The target is the bacterial endoribonuclease YbeY.

Target sequence: MAGDLAPLQVDVTLSPGAPALDTERLVRLLQYAAHRERVKESEVSVWVSTDAEIADLHQRYMGIEGPTDVMSFPSADVPLREGYLGDIAVSYETAARQAGEAGHTPEREIAYLALHGLLHLLGYDDLTPEERSRMLARQDSLLQAFEREYPGAWK

Starting minibinder: SERRRRLEAEIKALLRQVLDVVDEQHPGDGQGQRKAARVRRELAKPADPDTDIMLYLLSPILLHAFPDNPEIQALLARVKAALDAL

Folding the sequences together gives this model.
């Protein structure tokens, strides 16, 4: 069957201390976004980590000290739309701080950051102001559309 | 360097031991087995400096997938010590 858009399989790993997270809602958001982005049968891994754990990756992968909110690890040199896309790491501690500043729940912020990571794996970039604007606009559009279909997703 | 290559070989050998314990002690753990299968795929790849960065990501994922298995936890602590020595 040529051209089938199979669902994205999302594998979630939670580090100790991660907030109560409805992983099904996170999975559904990423599957929703992948479908809208015309991703075929695929897989992604999401690790909801601590600041210390992501800081270790940040140093080893980027050579930068300290935590960050989200990192993406592509499985290939070019963006993929099928097969194993790559890995996403999100710090739940950084997400909680950012959620407090923005007036949302930590769960919504974790989901927002994971979606950002997925868009990076799909080839969106934020190196220039134009690229950043386009990526953030797409990210916001996908999240808002999902929230309309699933009211109360992050409560 | 030869020291780095020895450490990477030790890390991969320890990870294979973790995978053996997973097969023996967690055969019905579907999520744990999917994570182990991913590690098996990474370990099967030819040696490549860029792919060895993935060892820093895969070890914590296994650590948190089997939190109540003391043998796996001990092996992954040795993996982390070796990763830190790189």
């Amino acid at each position: 069957m040529a051209g089938d858009l199979a669902p994205l399989q999302v594998d979630v790993t939670l580090s100790p201390g991660a907030p109560a997270l409805d992983t099904e809602r996170l999975v559904r958001l990423l599957q929703y976004a992948a479908h809208r982005e015309r991703v075929k049968e695929s897989e992604v891994s999401v690790w909801v980590s601590t600041d210390a754990e992501i800081a270790d990756l940040h140093q080893r992968y980027m050579g930068i000290e300290g935590p960050t909110d989200v990192m993406s690890f592509p499985s290939a040199d070019v963006p993929l739309r099928e097969g194993y896309l790559g890995d996403i790491a999100v710090s739940y501690e950084t997400a909680a701080r950012q959620a407090g500043e923005a007036g949302h729940t930590p769960e919504r912020e974790i989901a927002y950051l994971a979606l950002h990571g997925l868009l990076h794996l799909l080839g969106y970039d934020d190196l220039t102001p134009e690229e950043r604007s386009r990526m953030l606009a797409r990210q916001d559009s996908l999240l808002q559309a999902f929230e309309r279909e699933y009211p109360g997703a992050w409560k | 360097s030869e020291r780095r290559r020895r450490l990477e070989a030790e890390i991969k050998a320890l990870l294979r031991q973790v995978l053996d314990v997973v097969d023996e002690q967690h055969p019905g753990d579907g999520q744990g087995q999917r994570k182990a299968a991913r590690v098996r795929r990474e370990l099967a790849k030819p040696a490549d400096p860029d792919t060895d960065i993935m060892l820093y990501l895969l070890s914590p994922i296994l650590l948190h997938a089997f939190p109540d298995n003391p043998e796996i936890q001990a092996l992954l602590a040795r993996v982390k010590a070796a990763l830190d020595a790189l």

Every structure and binding outcome here is a prediction from a computed model of the interface, not a measurement.

## Design 1: Leu57Gly

The predicted binding verdict on Leu57Gly in the binder was much worse than the start. This helix 3 leucine had nestled against the target's Trp47, Leu57, Phe73 and Asp87, whereas glycine only grazed the first two. Nearby binder residues picked up contacts, but hydrogen bonds to target Thr13 and Arg60 disappeared. Removing the side chain probably left a largely hydrophobic patch unfilled.

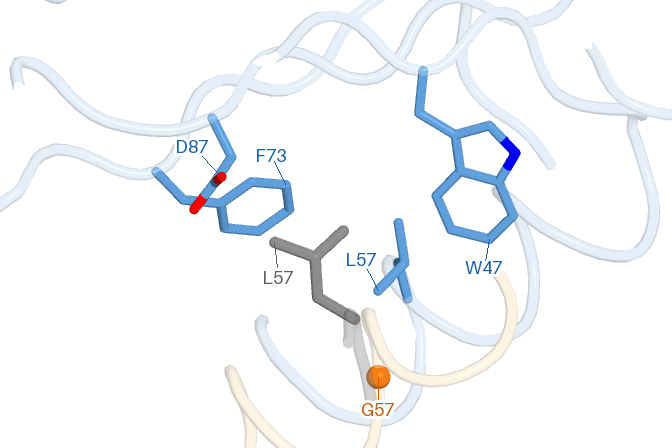
Binder Leu57Gly, with the old side chain in gray, the new residue in orange, and target Trp47, Leu57, Phe73 and Asp87 in blue. Throughout, dashed lines are the polar contacts of just the one model drawn; the text counts only contacts that most of the models share.

## Design 2: Lys35Arg

The modelled interaction between the target and the Lys35Arg variant was essentially unaffected, so the start remained the best design so far. On binder helix 2, arginine gave up lysine's salt bridge to target Asp11, kept the hydrogen bond to Thr13 and added one to the Val12 backbone. The trade seems to have been about even.

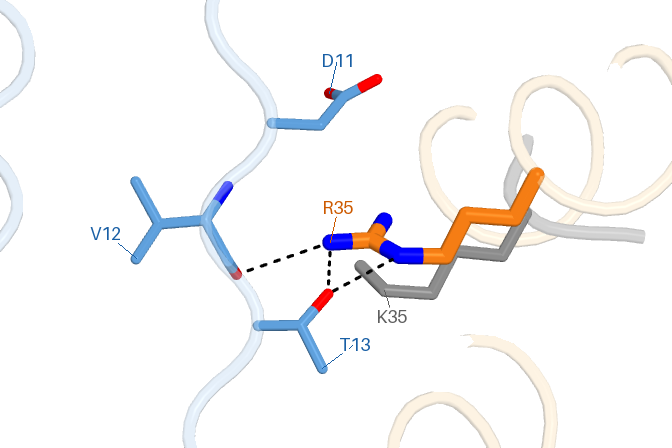
Binder Lys35Arg beside target Asp11, Val12 and Thr13.

## Design 3: Asp84Phe

The Asp84Phe variant's predicted grip on the target was looser than before. The binder's helix 4 aspartate had formed a salt bridge with target Arg60, while phenylalanine merely brushed target Asp56. Losing that charge pair probably hurt, though binder Lys35 also lost its hydrogen bond to target Thr13.

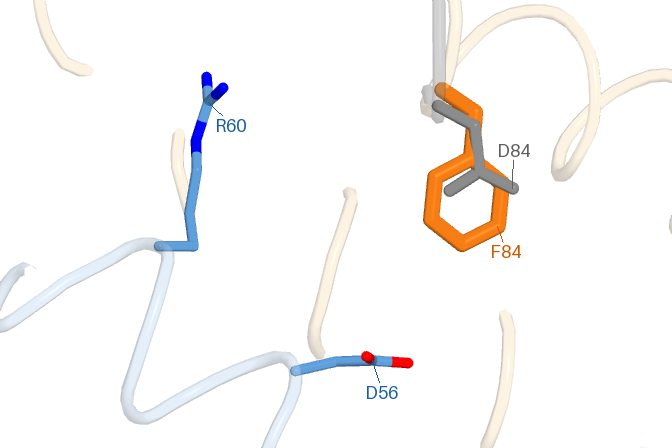
Binder Asp84Phe with target Asp56 and Arg60.

## Design 4: Arg34Asn + Leu57Met + Asp84Thr

With Arg34Asn + Leu57Met + Asp84Thr in the binder, predicted binding worsened. Methionine kept all of leucine's partners, and position 34 stayed on the fringe near target Asp11. Threonine, however, dropped the salt bridge to target Arg60. That echoed design 3, although the cost cannot be pinned on any one change.

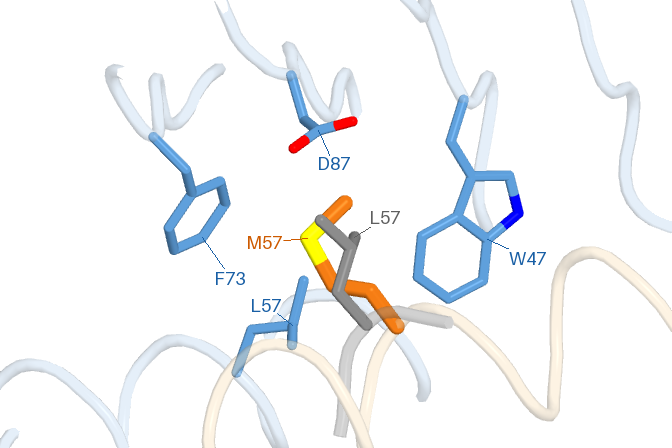
Binder Leu57Met among target Trp47, Leu57, Phe73 and Asp87.

## Design 5: Arg38Phe

The computed interaction between the target and the Arg38Phe variant suffered badly. From binder helix 2, arginine had lain against target Tyr84, hydrogen-bonded to it and formed a salt bridge with target Asp87. The variant could not be placed reliably, so its contacts are unknown. Phenylalanine offers neither a charge nor a side-chain hydrogen-bond donor, a plausible reason for the drop.

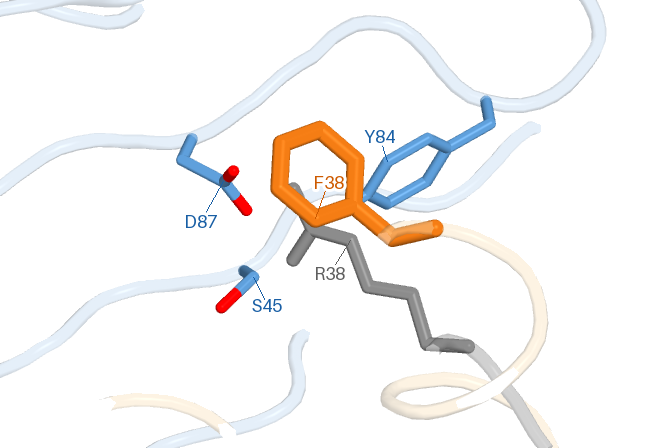
Binder Arg38Phe near target Ser45, Tyr84 and Asp87.

## Design 6: Tyr56Ile

The Tyr56Ile variant was predicted to hold the target more loosely. The binder's helix 3 tyrosine had both leaned on target Arg60 and hydrogen-bonded to it. Isoleucine touched target Leu57 and Arg60 without that bond, and binder Lys35 lost its packing against target Asp11. Isoleucine branches right beside the backbone, a shape that may sit awkwardly at this spot.

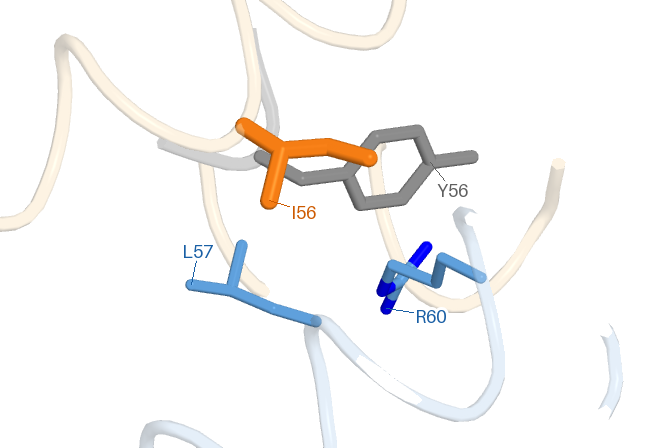
Binder Tyr56Ile with target Leu57 and Arg60.

## Design 7: Arg38Ile + Leu57Ser + Leu83Trp

For Arg38Ile + Leu57Ser + Leu83Trp, the computed verdict was far weaker binding, and no dependable arrangement of the complex emerged. The changes removed the arginine that had engaged target Tyr84 and Asp87 and put a small polar residue over the hydrophobic patch. Either could have hurt. Binder Leu83 had bonded to target Arg60 through its backbone, so tryptophan's part was unclear.

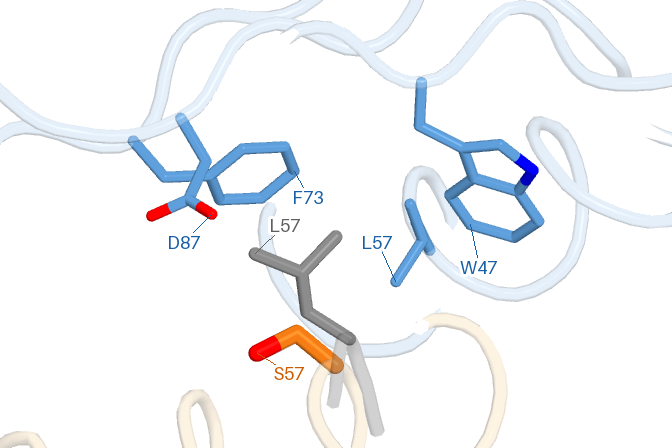
Binder Leu57Ser, laid onto the earlier design's pose, with target Trp47, Leu57, Phe73 and Asp87.

## Design 8: Met54His + Asp84Lys

The target's predicted interaction with the Met54His + Asp84Lys variant suffered heavily. On binder helix 3, methionine had only skimmed target Asp87, and histidine made similarly faint contact with Tyr61, Phe73, Pro74 and Asp87. Lysine lost the salt bridge to target Arg60 and found no lasting partner. Reversing the charge near an arginine was probably unfavorable, but histidine may share the blame.

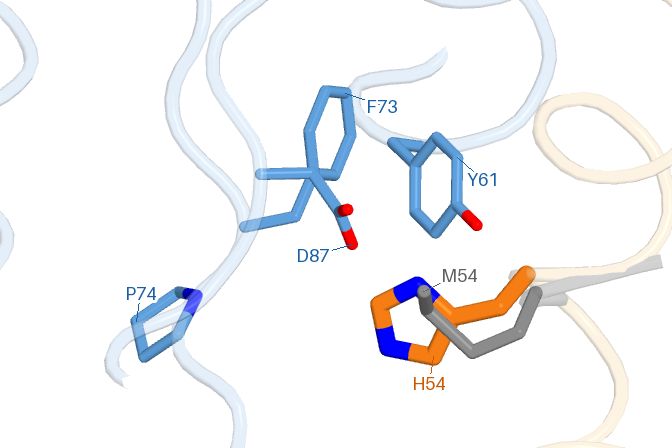
Binder Met54His near target Tyr61, Phe73, Pro74 and Asp87.

## Design 9: Lys35Arg + Arg38His + Arg41Glu

The Lys35Arg + Arg38His + Arg41Glu variant's expected grip was much looser, and its position on the target was uncertain. Among these helix 2 changes, Lys35Arg had been neutral alone, and Arg41 had hardly reached target Glu43. Suspicion therefore fell on Arg38His, since a shorter, mostly uncharged histidine would struggle to reproduce arginine's contacts with target Tyr84 and Asp87.

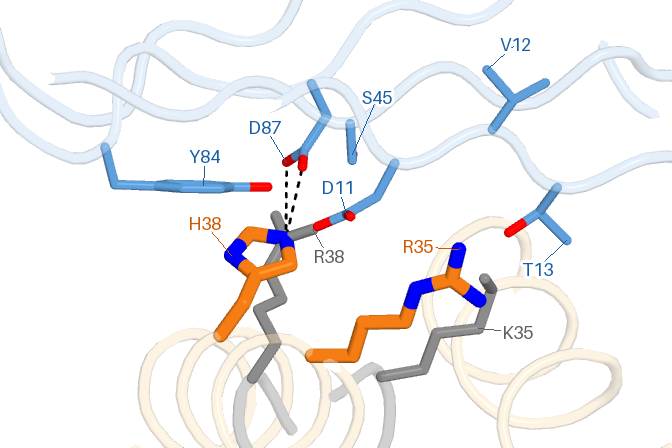
Binder Lys35Arg + Arg38His with target Asp11, Val12, Thr13, Ser45, Tyr84 and Asp87.

## Design 10: Lys35Arg + Tyr56Met + Leu57Gly

Modelled binding worsened sharply with Lys35Arg + Tyr56Met + Leu57Gly, and the complex was too uncertain to read contacts from. Methionine lacked the tyrosine hydroxyl that could bond to target Arg60, while glycine again removed the side chain covering target Trp47 and Phe73. Given design 1, glycine alone may have been enough.

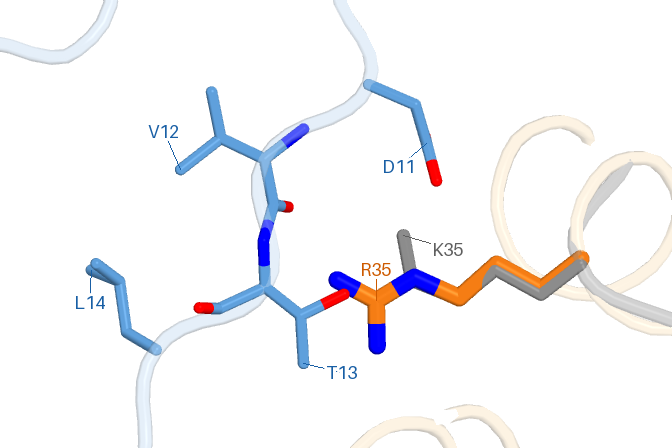
Binder Lys35Arg, overlaid on the earlier design's pose, beside target Asp11, Val12, Thr13 and Leu14.

## Design 11: Arg41Tyr + Pro60Asn

The predicted interaction between the target and the Arg41Tyr + Pro60Asn variant benefited, making it the best design so far, and both changes were carried forward. Binder Tyr41 made no stable contact, and Asn60 rested on target Trp47 as proline had. Elsewhere in the binder, Tyr56 switched its hydrogen bond from target Arg60 to Asp56, Ile53 gained contact with target Arg60, and Lys35 lost its bond to target Thr13. Replacing proline may have let helix 3 settle differently, but neither change was tested alone.

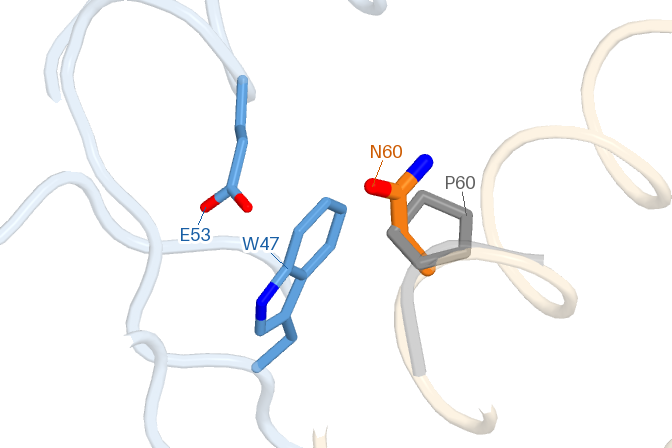
Binder Pro60Asn with target Trp47 and Glu53.

## Design 12: Tyr56Leu

The Tyr56Leu variant's modelled grip was tighter than before, and it became the best design so far. Leucine gave up the hydrogen bond to target Asp56 but still lay against target Asp56, Leu57 and Arg60. Binder Met54 gained packing with target Phe73, as did binder Leu57 with target Trp47, although binder Asp84 drew near the like-charged target Asp56.

A hydrogen bond here was evidently dispensable. Leucine branches farther from the backbone than isoleucine and may have seated the helix better, though design 6 was built on a different background.

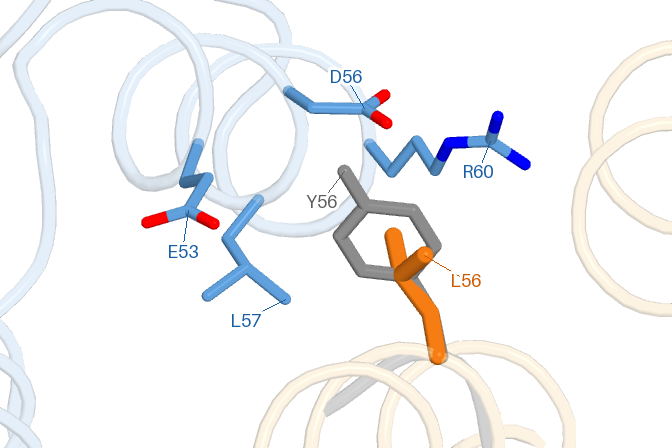
Binder Tyr56Leu beside target Glu53, Asp56, Leu57 and Arg60.

## Design 13: Met54Tyr + Leu57Arg + Asp84Trp

The verdict on Met54Tyr + Leu57Arg + Asp84Trp was a steep fall in predicted binding, with no trustworthy placement on the target. The changes enlarged the residue touching target Phe73, pushed a charge toward the hydrophobic patch and removed the acidic partner of target Arg60. Any attraction between the new arginine and target Asp87 apparently could not make up for the combination.

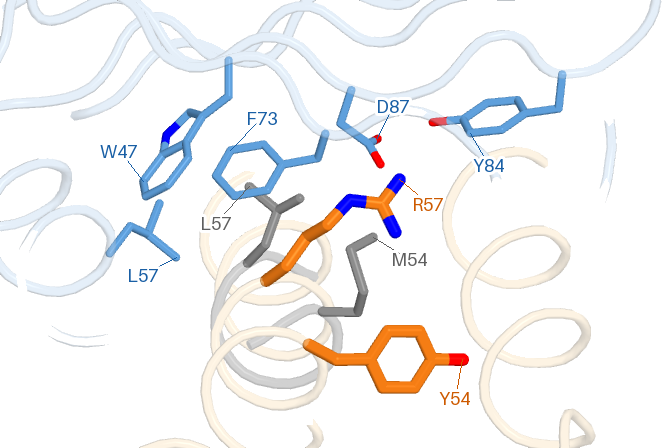
Binder Met54Tyr + Leu57Arg, laid onto the earlier design's pose, with target Trp47, Leu57, Phe73, Tyr84 and Asp87.

## Design 14: Arg34Tyr + Leu56Trp

The target's computed interaction with the Arg34Tyr + Leu56Trp variant suffered greatly, and the binding geometry was unresolved. Binder Arg34 had made only glancing contact with target Gln9 and Asp11, whereas Leu56 had fitted against the target helix bearing Asp56 and Arg60. Tryptophan, larger even than the original tyrosine, may have crowded that helix, although Arg34Tyr could also have contributed.

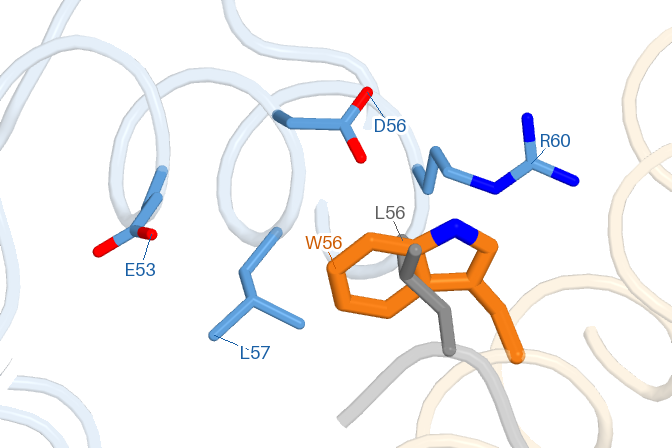
Binder Leu56Trp near target Glu53, Asp56, Leu57 and Arg60.

## Design 15: Tyr41Glu + Ile53Val + Leu58Met

The Tyr41Glu + Ile53Val + Leu58Met variant was predicted to grip more tightly and became the best design so far. Valine kept isoleucine's contacts with target Arg60 and Tyr61 while swapping target Phe73 for Leu57. Binder Met58 just reached target Asp87, and Glu41 had no steady partner.

Binder Asp50 now met target Tyr61, and Lys35 traded packing on target Thr13 for a hydrogen bond. Binder Arg38, meanwhile, lost both its hydrogen bond and its salt bridge. These mixed shifts did not clearly explain the gain or single out one change.

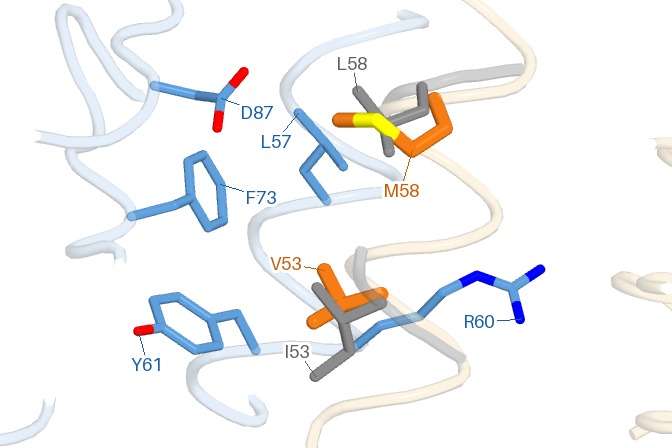
Binder Ile53Val + Leu58Met with target Leu57, Arg60, Tyr61, Phe73 and Asp87.

## Design 16: Asn60Ile

With Asn60Ile in the binder, expected binding worsened greatly, so asparagine stayed. Isoleucine still touched target Trp47, but binder His64 lost its packing on that ring, and binder Val53 shifted from target Leu57 to Phe73. The branched side chain may have nudged helix 3 out of position in a way that neither proline nor asparagine did.

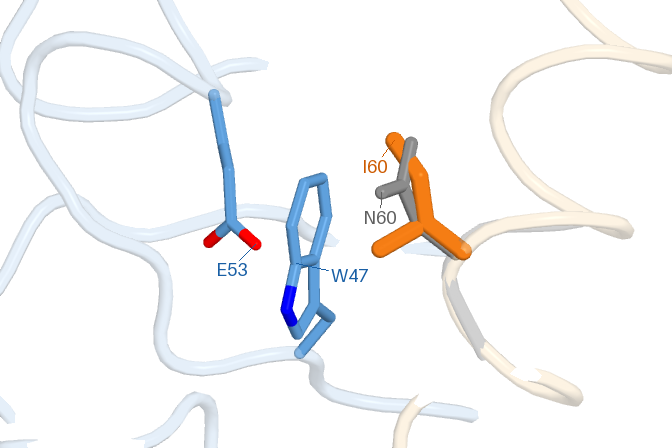
Binder Asn60Ile beside target Trp47 and Glu53.

## What YbeY wants from a binder

Design 15 was the best overall, with far better predicted binding than the start. Its net changes were Arg41Glu + Ile53Val + Tyr56Leu + Leu58Met + Pro60Asn.

Final sequence: SERRRRLEAEIKALLRQVLDVVDEQHPGDGQGQRKAARVREELAKPADPDTDVMLLLMSNILLHAFPDNPEIQALLARVKAALDAL

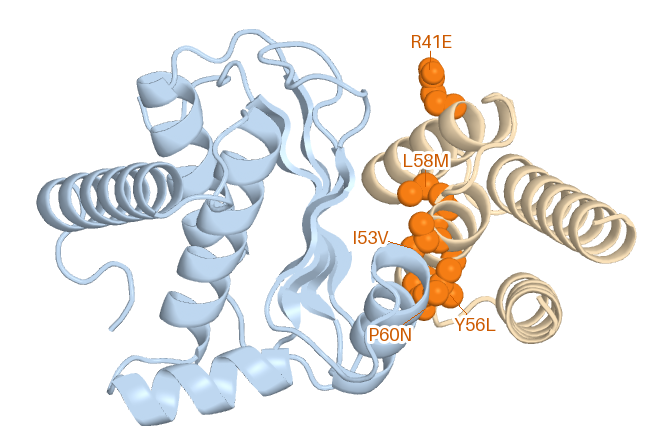
The final complex, with the target in pale blue, the binder in pale orange and side chains that differ from the start as orange spheres.

The predictions favor a helix that lays moderately sized hydrophobic side chains across the target's Trp47, Leu57, Tyr61 and Phe73. Binder Leu57 sits at the center, supported by Val53, Met54 and Leu56. Farther along, binder Asn60 and His64 cover target Trp47, and the histidine, which was never varied, hydrogen-bonds to target Ser15 and Glu53.

Around that core, the predictions favor charged binder residues: lysine or arginine at 35 for the target's Asp11 to Thr13 strand, aspartate at 84 for target Arg60, and arginine at 38 against target Tyr84. Every design replacing that arginine fared far worse, even though its salt bridge was absent from the final model.

The clearest things to avoid in the binder are glycine at 57, phenylalanine at 38 or 84, and isoleucine at 56 or 60. Serine or arginine at 57, tryptophan at 56 and lysine at 84 also look unfavorable, though they appeared only alongside other changes.